# Antibody substitutions against a Coriobacteriia response regulator

The target is a response regulator transcription factor from Coriobacteriia: MPHRGAYYGLTEREIDVMHLFATGRTAARVREELVISAGTVNTHALHIYQKMDVHSRQELIEKVAAADLDAMVR

The starting antibody Fv, numbered sequentially along each chain: VH: QVQLVQSGAEVKKPGSSVKVSCKASGYTFTDYFIHWVRQAPGQGLEWMGWIDPAYDIIQYNEKFKGRVTITADKSTSTAYMELSSLRSEDTAVYYCARINTYDAYWGQGTTVTVSS VL: DIQMTQSPSSLSASVGDRVTITCKASQNINNRLAWYQQKPGKAPKSLISSATSLQSGVPSRFSGSGSGTDFTLTISSLQPEDFATYFCQQYGNLPYTFGQGTKVEIK

Every structure and outcome here is a computer prediction, not a laboratory measurement.

Step 1. Heavy-chain A54G, in CDR-H2, is paired with light-chain Y96W, in CDR-L3. The alanine only grazes target R57, and the tyrosine has no steady contact. The way I see it, the pair is a large loss for predicted binding, and the starting antibody remains the working design. No reliable bound arrangement emerges, and the sparse original contacts do not explain why.

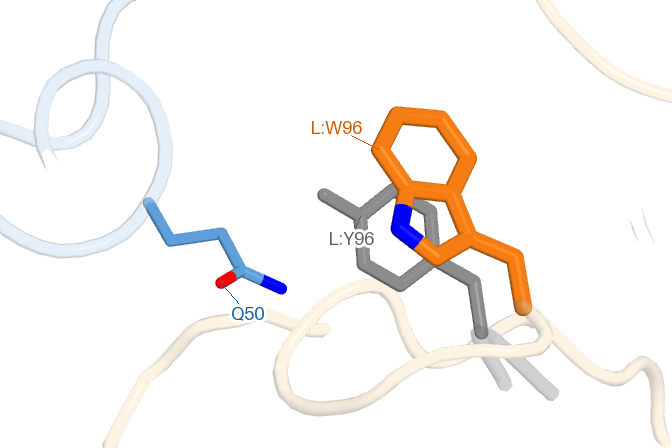
Light-chain Y96W near target Q50, with the old side chain gray, the new one orange and target residues blue. In every panel, a dashed line is a polar contact in that particular model; the discussion ignores those that don't recur across predictions.

Step 2. Heavy-chain F33D, Y55L and N100Y alter all three heavy-chain loops. F33 lies against target Y49 and V54 through S56, and N100 against target H55. Y55 covers target F21 and R25 through A27, hydrogen bonding to the R25 backbone. Here the trio sharply lowers predicted binding and is dropped. The complex cannot be modelled confidently. Replacing a well-packed ring with charged aspartate may be costly, but no substitution is isolated.

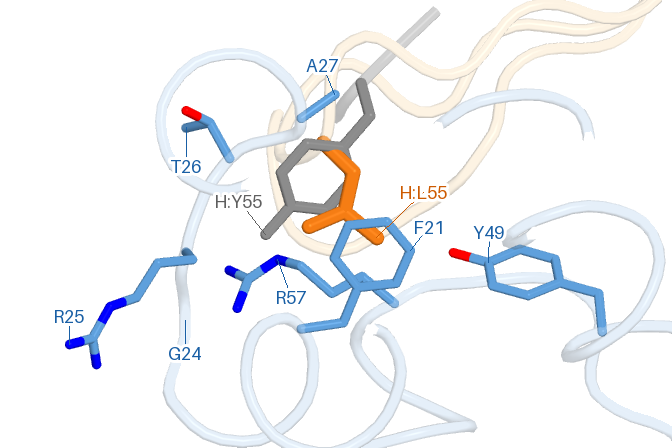
Heavy-chain Y55L beside target F21 and G24 through A27.

Step 3. Heavy-chain Y55F removes only the hydroxyl from the tyrosine that hydrogen bonds to the target R25 backbone. The variant is likely to bind far less avidly than the working design and is set aside. It finds no dependable placement, suggesting that a ring here needs its polar anchor.

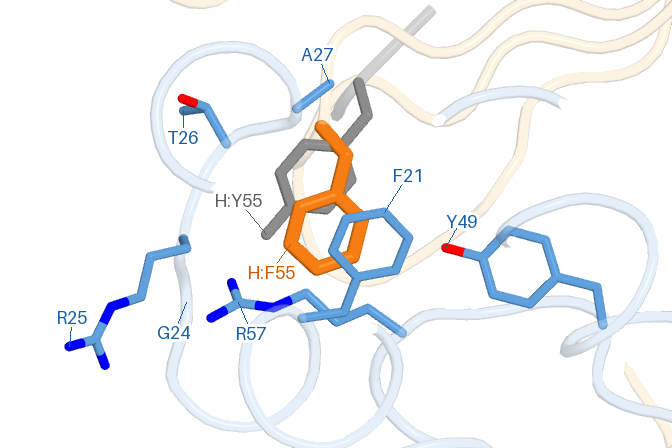
Heavy-chain Y55F beside target F21, R25, T26 and A27.

Step 4. Heavy-chain Y32G, N100D and T101A change residues that touch target S56, touch target H55 and hydrogen bond to target E59, respectively. The binding outlook is likely very negative, so none is kept. The docking is uncertain. Losing a ring and a hydroxyl while adding negative charge near E59 could all contribute.

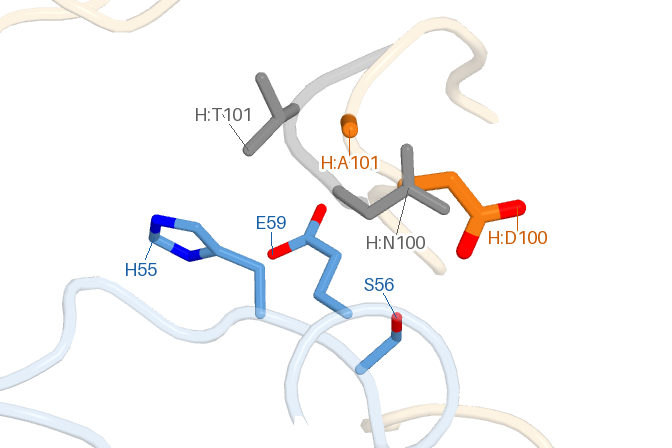
Heavy-chain T101A and N100D, overlaid on the earlier complex near target H55, S56 and E59.

Step 5. Heavy-chain Y55I puts a branched aliphatic side chain in place of the ring covering target F21 and R25 through A27. The variant gains a great deal of predicted affinity and becomes the working design. Isoleucine nestles against target F21, G24, R25 and T26, and its backbone hydrogen bonds to that of A27. Heavy-chain A54 now meets target R57, while some packing on target L46 and Y49 disappears. The shorter side chain probably lets CDR-H2 settle against the target loop, making a hydroxyl unnecessary.

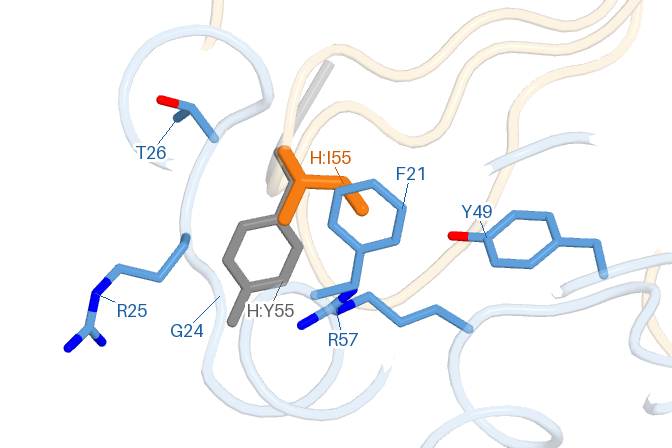
Heavy-chain Y55I near target F21 and G24 through T26, with the old binder overlaid on the new complex.

Step 6. Two changes are made, heavy-chain F33W and light-chain Y91F. The phenylalanine currently rests on target H55, S56 and R57, and the tyrosine meets H55 through packing and a backbone hydrogen bond. The predicted outcome is a large improvement, and both join the working design. W33 spans target Y49, V54, H55 and S56, while F91 stays against H55. Heavy-chain T101 and Y102 add contacts with target E59. The broader indole plausibly fills this surface better, although the two substitutions share the credit.

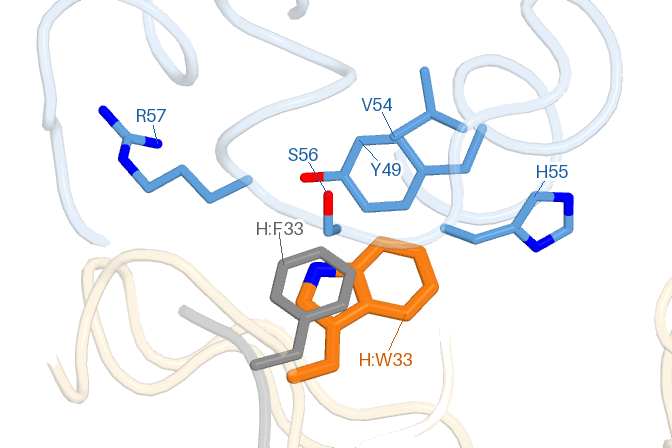
Heavy-chain F33W against target Y49 and V54 through R57.

Step 7. Heavy-chain D31E and Y32T accompany light-chain L94M. D31 makes backbone hydrogen bonds with target R57 and Q58, Y32 touches target S56, and L94 touches target L46. To my eye, the set is a non-event for predicted binding, and it is not retained. M94 still reaches L46, but E31 and T32 make little contact. A new salt bridge between heavy-chain D52 and target R57 may offset those losses.

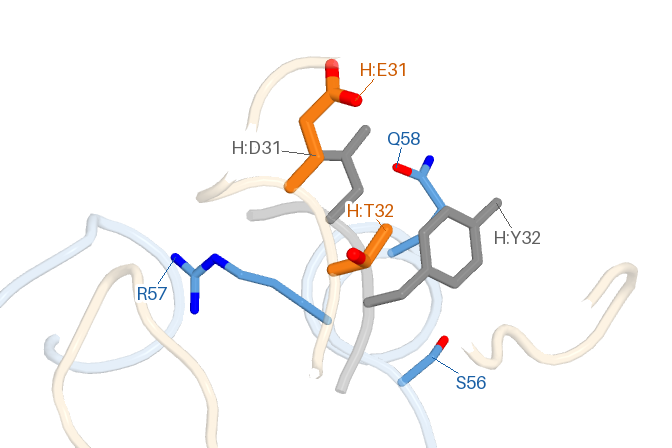
Heavy-chain D31E and Y32T near target S56, R57 and Q58.

Step 8. Heavy-chain I55Y restores tyrosine where isoleucine fits against target F21 and G24 through T26. Here the substitution lowers predicted binding, so isoleucine stays. The tyrosine hydrogen bonds to the target F21 and R25 backbones, but the backbone bond to A27 goes. Heavy-chain I57 also loses target F21 and A27, and heavy-chain A54 loses target R57. The ring seems to earn its own contacts at its neighbours' expense.

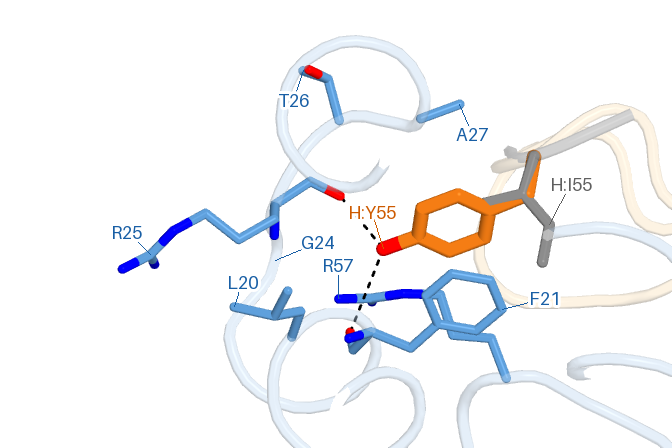
Heavy-chain I55Y near target F21 and G24 through A27, with the old binder overlaid on the new complex.

Step 9. Heavy-chain D52N and D56N neutralize two CDR-H2 aspartates. D52 brushes target Y49 and R57, and D56 brushes target A27. The variant is likely to bind much less avidly than the working design and is discarded. No convincing complex forms. Such faint contacts explain little, though the charges may attract R57 or help shape the binder's loop.

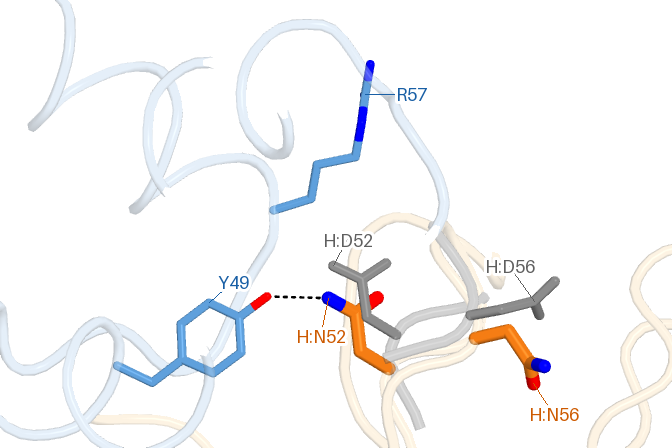
Heavy-chain D52N and D56N with target Y49 and R57.

Step 10. Heavy-chain W33L and T101Q replace the indole spanning target Y49 and V54 through S56, and the threonine hydrogen bonded to target E59. The binding outlook is likely strongly negative, and the working design stands. Leucine hardly reaches target H55, and glutamine touches E59 without hydrogen bonding. Two anchors weaken together, so either could account for the decline.

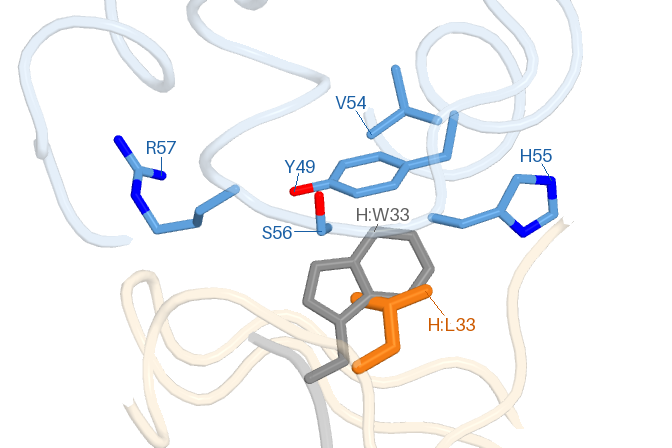
Heavy-chain W33L beside target Y49 and V54 through R57.

Step 11. Heavy-chain I57V and I99T come with light-chain F91N. I57 packs against target F21, A27 and A45, while I99 grazes target H55 and F91 leans on it. The variant loses predicted affinity and is not carried forward. T99 and N91 retain similar contacts, but V57 reaches only F21. Reduced hydrophobic coverage is a reasonable explanation, and all three substitutions could contribute.

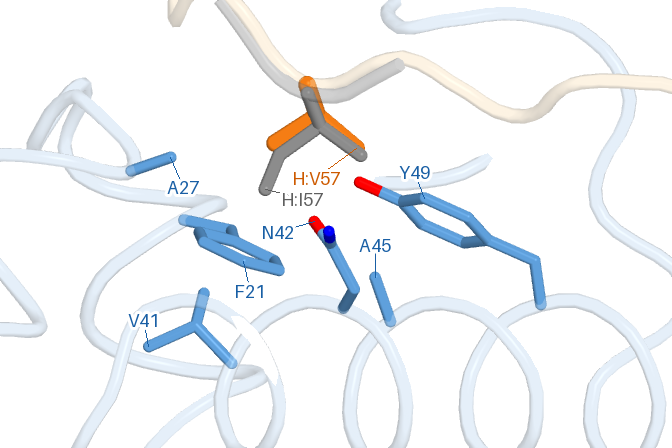
Heavy-chain I57V near target F21, A27 and A45.

Step 12. Heavy-chain D31L is combined with I55Y. D31 pairs its backbone with target R57 and Q58, and I55 sits against target F21 and G24 through T26. The predicted outcome is a steep decline, and neither is adopted. L31 preserves the backbone bonds, while Y55 again forfeits the one to target A27, despite hydrogen bonding to F21, R25 and R57. Tyrosine probably carries part of the cost, as in step 8, but the contacts do not explain the larger drop.

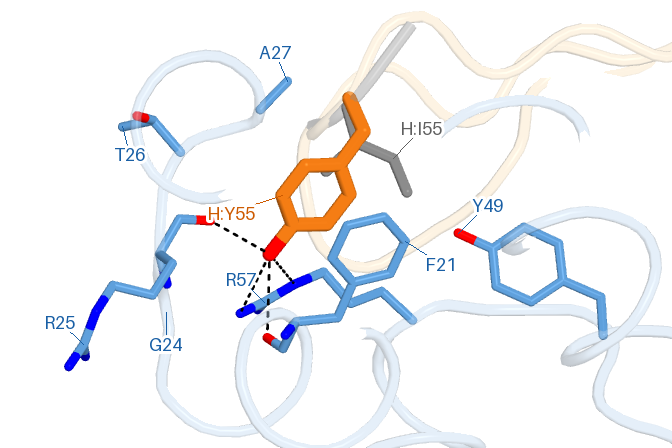
Heavy-chain I55Y near target F21, T26, A27 and R57, with the old binder overlaid on the new complex.

Step 13. Heavy-chain D52E and T101I accompany light-chain L94I. D52 skims target Y49 and R57, T101 hydrogen bonds to target E59, and L94 touches target L46. As I read it, the set is a loss for predicted binding, leaving the working design unchanged. E52 gains a hydrogen bond to Y49 and a salt bridge to R57, and I94 keeps L46. However, I101 packs against target H55 and E59 without hydrogen bonding. Depriving that carboxylate of its partner may outweigh the gains.

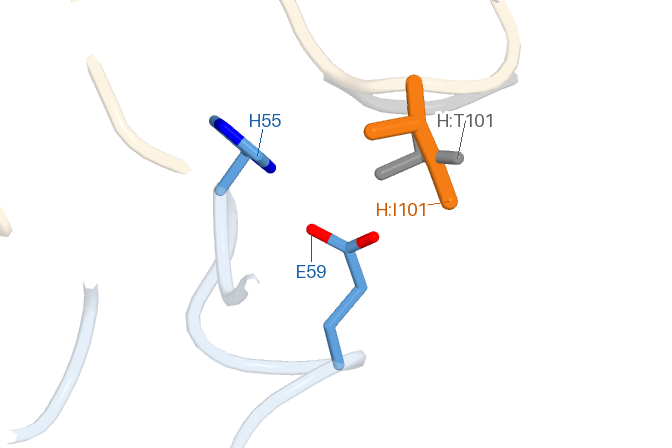
Heavy-chain T101I beside target H55 and E59.

Step 14. Heavy-chain D31L, Y32Q and I57L are tried together. D31 makes backbone bonds to target R57 and Q58, Y32 touches target S56, and I57 covers target F21, A27 and A45. Here the trio raises predicted binding and becomes the working design. L31 keeps the backbone bonds and packs against Q58, to which Q32 hydrogen bonds. L57 trades A27 for target Y49, and heavy-chain D52 forms a salt bridge with target R57. Better engagement of Q58 and the hydrophobic helix faces may both help.

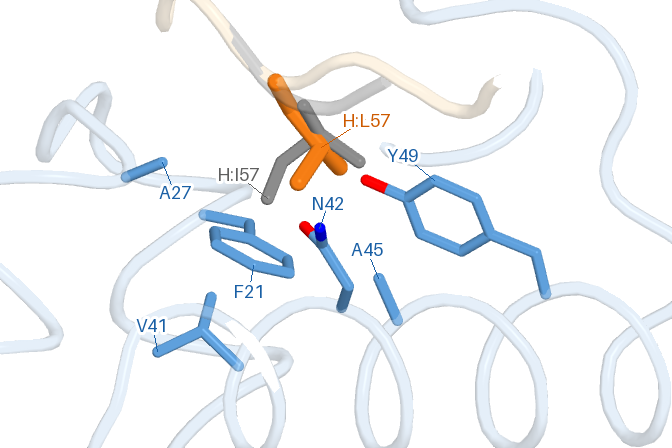
Heavy-chain I57L among target F21, A27, A45 and Y49.

Step 15. Heavy-chain T30A and L31M alter a threonine that grazes target R57 and the leucine resting on target Q58. The variant is likely to bind about as well as the working design, which is retained. A30 remains peripheral. M31 preserves the backbone bonds and extends its packing to target R57 and I61, but that extra reach apparently adds little.

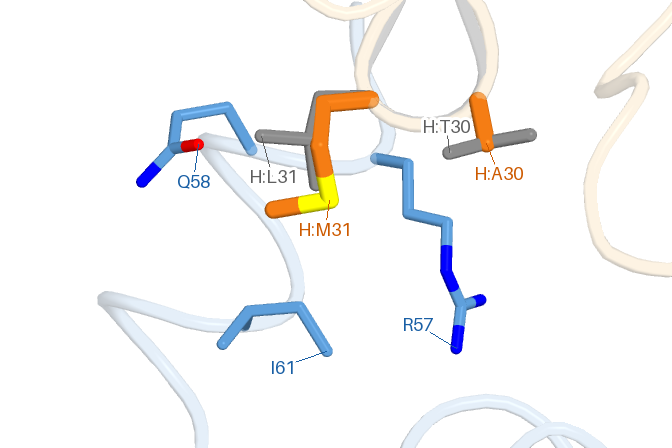
Heavy-chain L31M and T30A near target R57, Q58 and I61.

The best design overall comes from step 14 and is predicted to bind far better than the start. It carries heavy-chain D31L, Y32Q, F33W, Y55I and I57L, plus light-chain Y91F.

Its sequence is: VH: QVQLVQSGAEVKKPGSSVKVSCKASGYTFTLQWIHWVRQAPGQGLEWMGWIDPAIDLIQYNEKFKGRVTITADKSTSTAYMELSSLRSEDTAVYYCARINTYDAYWGQGTTVTVSS VL: DIQMTQSPSSLSASVGDRVTITCKASQNINNRLAWYQQKPGKAPKSLISSATSLQSGVPSRFSGSGSGTDFTLTISSLQPEDFATYFCQQFGNLPYTFGQGTKVEIK

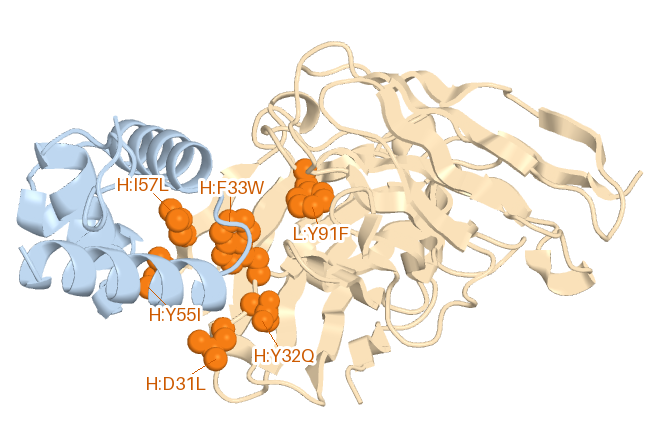
The final complex, with the target pale blue, the binder pale orange and side chains that differ from the start as orange spheres.

The predictions favor a broad aromatic at heavy-chain 33, covering target Y49 and V54 through S56, with light-chain F91 against target H55. They favor isoleucine at heavy-chain 55 against target F21 and the G24 loop, and leucine at heavy-chain 57 across target F21, A45 and Y49. Among polar contacts, they favor heavy-chain T101 hydrogen bonding to target E59, an acidic heavy-chain 52 facing target R57, and heavy-chain Q32 meeting target Q58. Heavy-chain 31 accepts leucine or methionine, both preserving its backbone bonds.

The clearest thing to avoid is a ring at heavy-chain 55, especially phenylalanine. Evidence from combined substitutions also argues against shrinking heavy-chain 33 or 57, neutralizing both heavy-chain D52 and D56, or replacing heavy-chain T101.